Tuning a minibinder against Aneurinibacillus ComF operon protein 2

The starting design was an 85-residue minibinder against putative ComF operon protein 2 from Aneurinibacillus, possibly just one domain of it. All structures and binding effects here were computed rather than measured, and may be mistaken.

Target sequence: MKMVNVLEEIAWEVLNEHWDHLDLLCKCEQCKGDVYALMMNALPPRYVTTDAGRVFIKVEFMNEQSLTNVLCQLAKAAEIVAVKPSHPLPNPDLPTVVE

Starting design: NRLRFKIKGIITAEYEGNIYTAELNTEKGAIARATAISDNGEEGTLYALVERKKDRYSAYYMLQVPNKDPLYIRDVKDVKIEEIN

The binder laid its strands across a target helix. Its I31, Y47, Y60, M62 and P70 covered a patch around the target's T68, L71, C72 and A75, while its A30 and L49 reached the target's H21 and H18, respectively. Salt bridges flanked the patch, joining binder R33 to target E79 and binder R74 to target E64.

1. The variant I31L, R74I was predicted to be strongly destabilizing for binding, and the starting design stayed. Binder I31 had rested on target A75 and R74 had paired with target E64, but the variant could not be placed reliably. Losing the charge pair may have mattered, though neither mutation was tested alone.

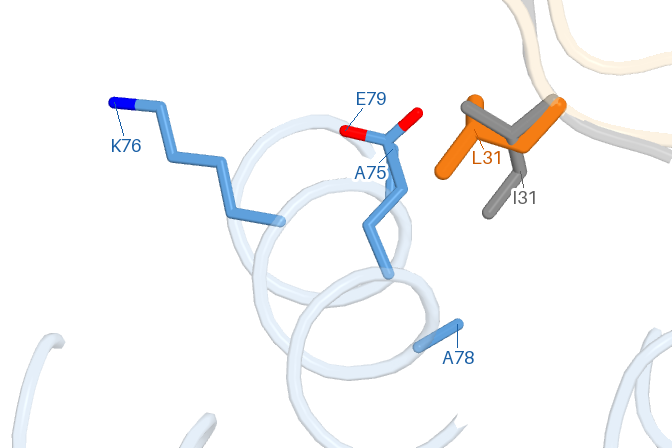
I31L laid onto the starting pose near target A75, K76, A78 and E79, with the old side chain gray, the new one orange and target residues blue. These views use one predicted model apiece and draw its polar contacts as dashes; only those that persist from model to model count as bonds in the text.

2. With A30I, Y60H and Q64D introduced, predicted binding improved, and all three were carried forward. The larger I30 reached the target's H18 and L22 as well as H21. D64 turned a hydrogen bond with target K76 into a salt bridge and also touched target C72. H60 stayed against target L71 but let go of T68. Elsewhere, binder R4 paired with target D23, and binder E51 hydrogen-bonded to target H18. The added packing and charge pairing plausibly outweighed the losses.

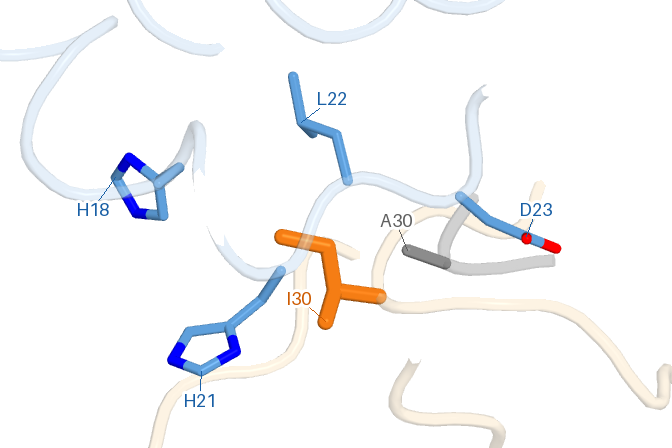
A30I beside target H18, H21, L22 and D23.

3. R2K, L3M and L49I gave a binder predicted to be on par with the best design so far, and were not kept. K2 preserved the salt bridge to target D23, M3 still leaned on target H21, and I49 traded target H18 for L71. Similar side chains apparently did similar work.

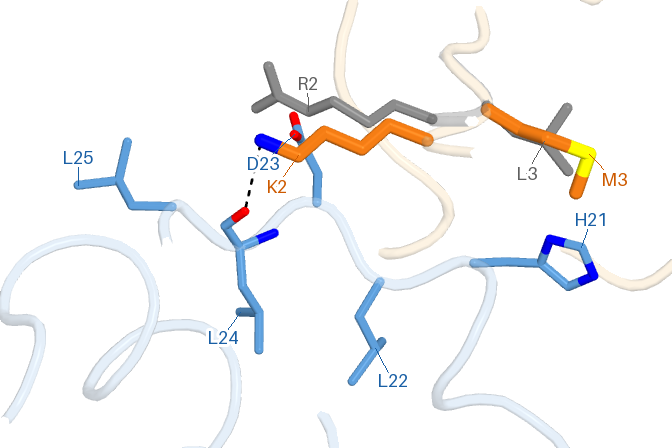
R2K and L3M with target H21, L22, D23, L24 and L25.

4. Together, L49Y, H60K, D64G and R74K disfavored modelled binding and were dropped. Y49 added contacts with the target's L71, L74 and A75, but K60 only grazed L71, and G64 and K74 gave up the salt bridges to target K76 and E64. The extra packing seemingly could not cover those losses.

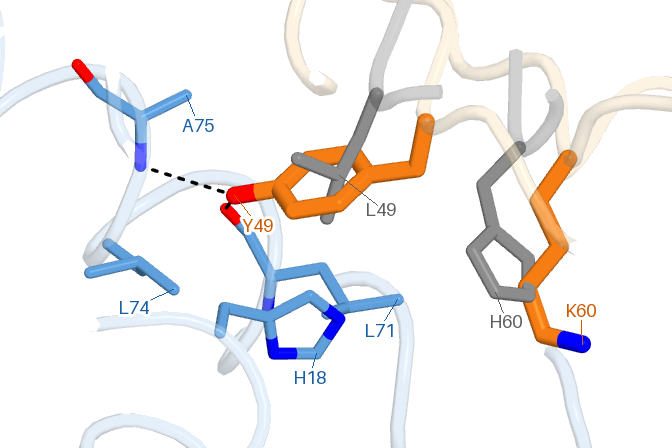
L49Y and H60K near target H18, L71, L74 and A75.

5. The variant E51Q, P70G left predicted affinity about level and was set aside. Q51 lost the hydrogen bond to target H18 but removed a negative charge near target E17. G70 gave up proline's packing on target T68, N69 and C72, while its backbone held target Q65 and added a hydrogen bond to N69. These trades may have cancelled out.

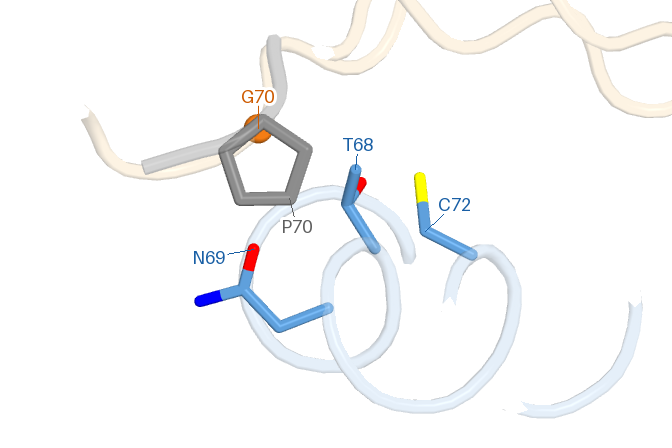
P70G opposite target T68, N69 and C72.

6. Consider I31E, D64V, P70S and Y72L: computed affinity fell, and none was retained. E31 replaced hydrophobic contact with target L22 and A75 by an acid near target E79, a likely repulsion. V64 could not form a salt bridge with target K76, S70 exchanged packing for hydrogen bonds to target N69, and L72 lost those to target E64 and Q65. The binder also shifted, further blurring the cause.

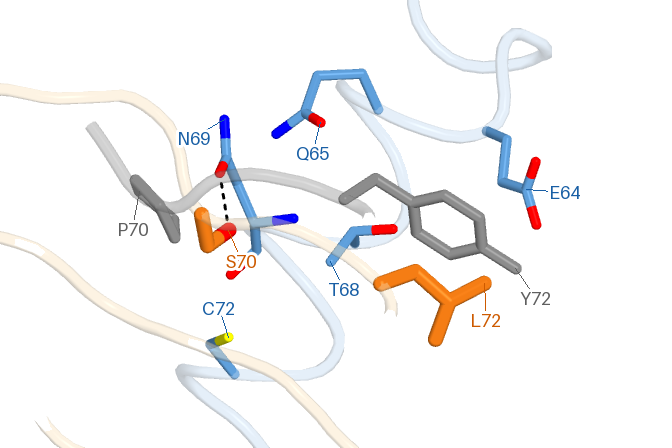
P70S and Y72L with target E64, Q65, T68, N69 and C72.

7. For I30V, R33Q, M62Q and P70R, the predicted verdict was much weaker binding, so they were discarded. No dependable complex emerged. Binder M62 had covered target T68, L71 and C72, and R33 had paired with target E79, so making one polar and the other neutral may have contributed.

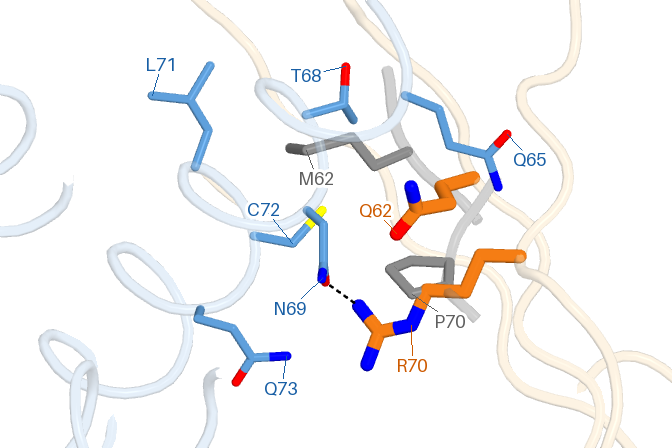
P70R and M62Q near target Q65, T68, N69, L71, C72 and Q73.

8. When L3V, L49F and P70L were introduced, expected binding weakened sharply, and the best design so far stood. The original residues had touched target H21, H18 and the patch around N69, respectively. All the replacements were hydrophobic too, and with the binder's placement uncertain, contacts did not explain the drop.

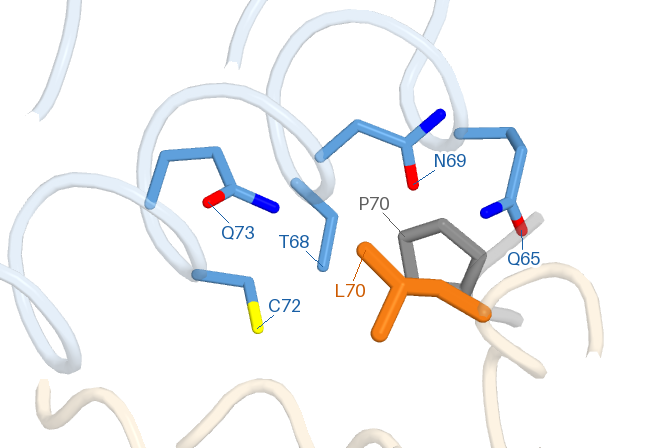
P70L beside target Q65, T68, N69, C72 and Q73.

9. I31T, R33G and Y47R made a poorer predicted binder and were left behind. T31 held target A75 but lost L22 and E79, and G33 lost its salt bridge to E79. R47 picked up that bridge, but left the target's C72 and A75 and sat near its positive K76. Thinner packing and charge repulsion were both plausible costs.

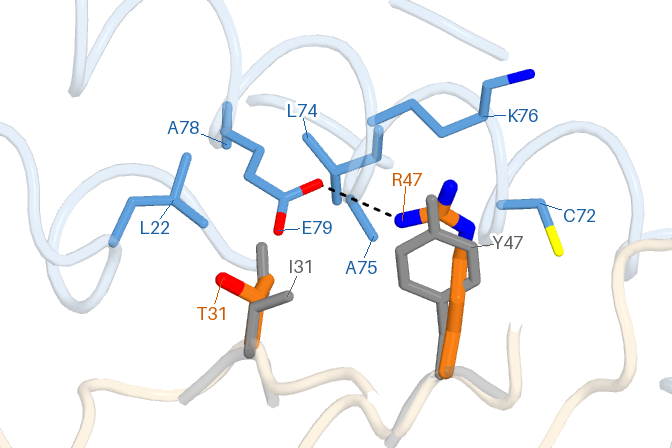
Y47R and I31T among target L22, C72, L74, A75, K76, A78 and E79.

10. N1K, D64E and P70F had a roughly neutral influence on modelled binding and were not adopted. K1 remained peripheral, the binder's new glutamate still paired with target K76, and F70 covered target T68, N69 and C72 as proline had. Preserving those roles may have sufficed, even though the binder moved.

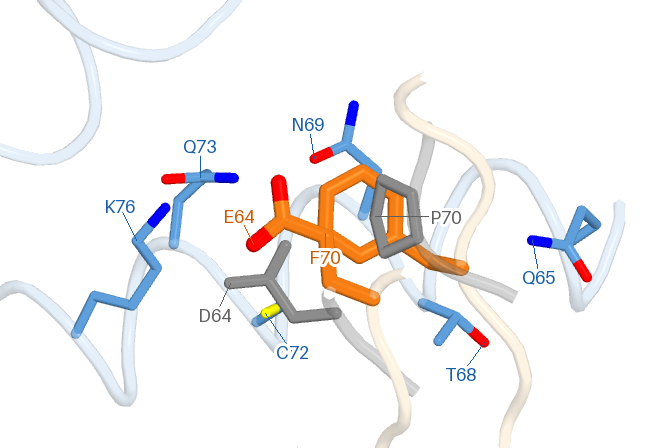
P70F and D64E with target Q65, T68, N69, C72, Q73 and K76.

11. The variant L3I, I30K, D64Q, D69E brought a large loss of predicted affinity and was rejected. It yielded no trustworthy bound structure. K30 put a charge where isoleucine had nestled against target H18, H21 and L22, and Q64 removed the acid facing target K76. Either could have hurt, but neither was isolated.

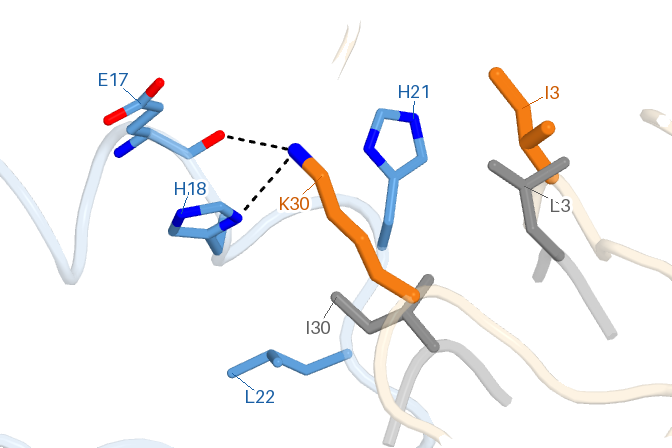
I30K and L3I near target E17, H18, H21 and L22.

12. Next came G29K and E51D, which lowered computed affinity and were dropped. K29 found no lasting partner, and the shorter D51 lost target H18 while staying near the negative E17. Binder L3, I30 and Y47 also lost some packing. Since the E51Q variant had tolerated losing the H18 hydrogen bond, that loss alone seemed an unlikely explanation.

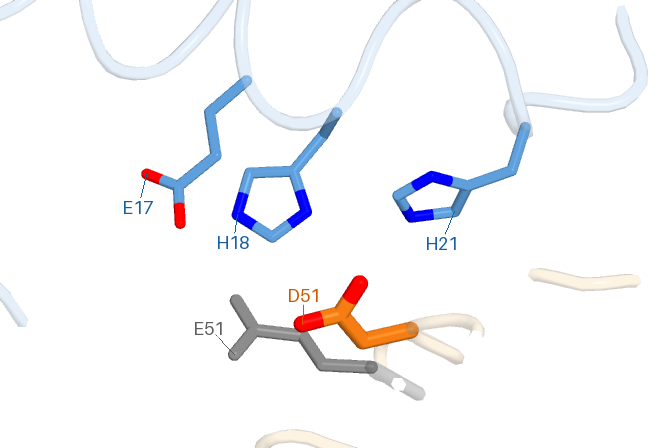
E51D beside target E17, H18 and H21.

13. Y47F and Y72K were predicted to stabilize binding, and both joined the best design so far. F47 covered target C72, A75 and K76 just as tyrosine had, suggesting the hydroxyl was dispensable. K72 still lay against target E64 and T68, though without tyrosine's hydrogen bond to E64. Binder H60 gained a hydrogen bond to target T68, while binder E51 lost both its bond to target H18 and its closeness to E17. No single contact clearly explained the gain.

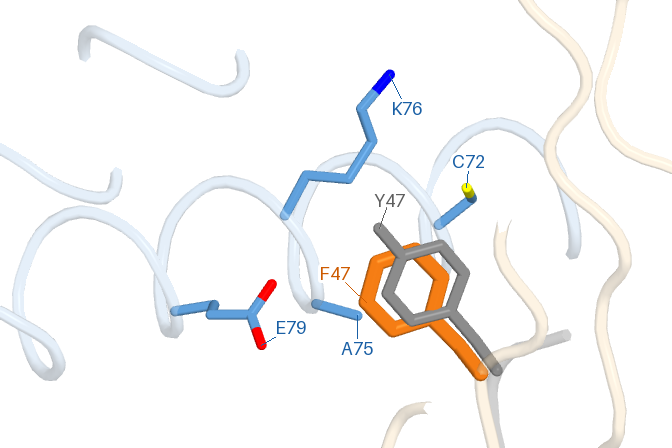
Y47F with target C72, A75, K76 and E79.

14. With N25D and D69E added, predicted binding stayed about the same, and the pair was not kept. Binder position 25 made no stable target contact either way, and E69 only brushed target N69, as aspartate had. A salt bridge appeared between binder K72 and target E64 without evident benefit.

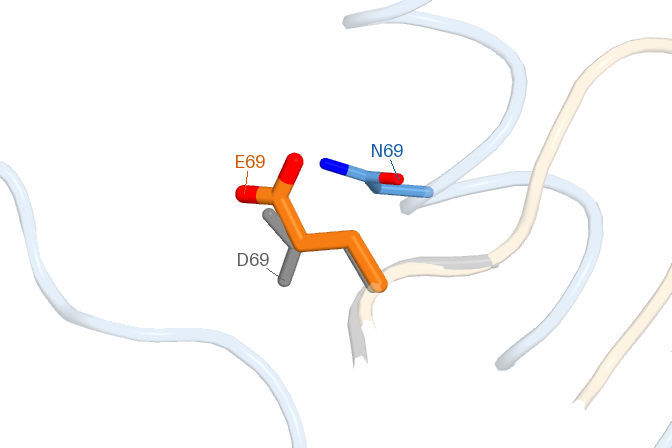
Binder D69E near target N69.

15. L24F, T45S, L46I and D69E gave a better predicted binder and were carried forward. This time E69 hydrogen-bonded to target N69. The other three sat in binder strands without lasting target contacts, before or after. Because D69E had brought no gain alongside N25D, the strand mutations may have helped indirectly, perhaps by adjusting the fold.

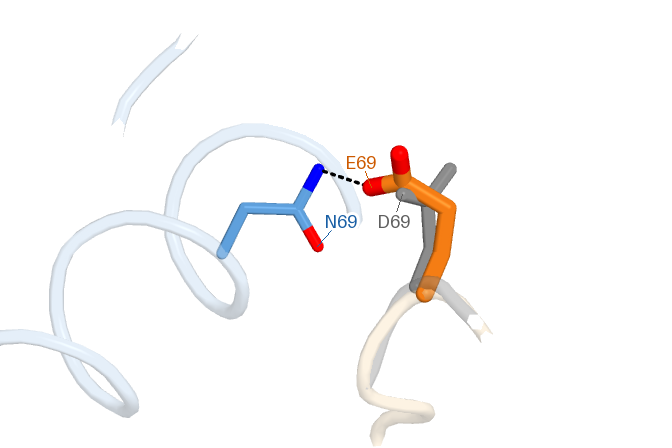
Binder D69E and target N69 in this variant.

16. G29H, R33K, D64W and P70Q strongly disfavored modelled binding and were discarded. The variant had no convincing position on the target. Binder D64 had paired with target K76, so a bulky, uncharged tryptophan was one suspect. Changing R33 opposite target E79, or P70 against target N69 and C72, could also have contributed.

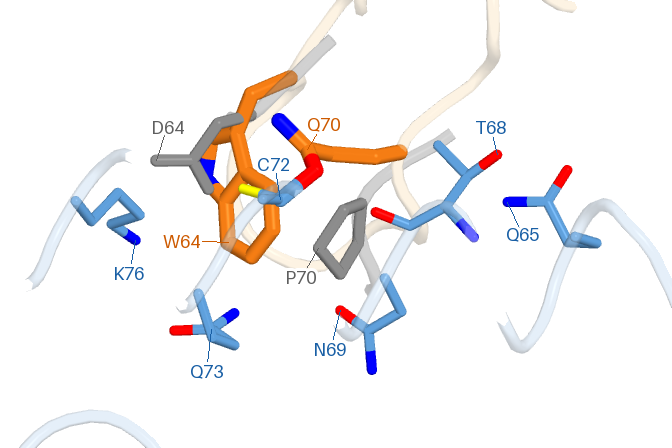
P70Q and D64W near target Q65, T68, N69, C72, Q73 and K76.

The best design overall was variant 15, carrying L24F, A30I, T45S, L46I, Y47F, Y60H, Q64D, D69E and Y72K. It was predicted to bind far better than the start, with a confidently modelled interface.

Final design: NRLRFKIKGIITAEYEGNIYTAEFNTEKGIIARATAISDNGEEGSIFALVERKKDRYSAHYMLDVPNKEPLKIRDVKDVKIEEIN

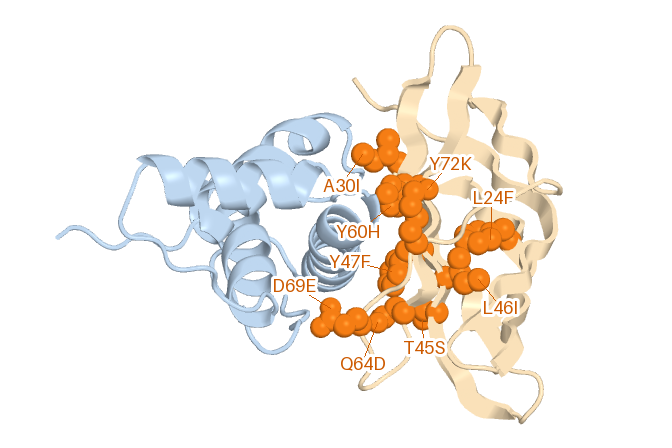
The final complex, with the target pale blue, the binder pale orange and side chains that differ from the start as orange spheres.

Against this target, the predictions favored a largely hydrophobic center. Binder I31, F47, L49 and M62 covered the surface around target L71, C72 and A75, while I30 fitted against target H18, H21 and L22. Around that center they favored complementary charges: an acid at binder position 64 for target K76, R33 for target E79, R2 and R4 for target D23, and K72 and R74 for target E64. Binder H60, E69 and the backbone of P70 added hydrogen bonds to target T68, N69 and Q65, although proline itself was not essential.

The predictions disfavored variants that put charged or more polar side chains at binder positions 30, 31, 47 or 62, removed the acid at 64, or replaced R33 or R74, even with lysine. Those mutations always came with others, so each is a warning drawn from combinations rather than an isolated effect.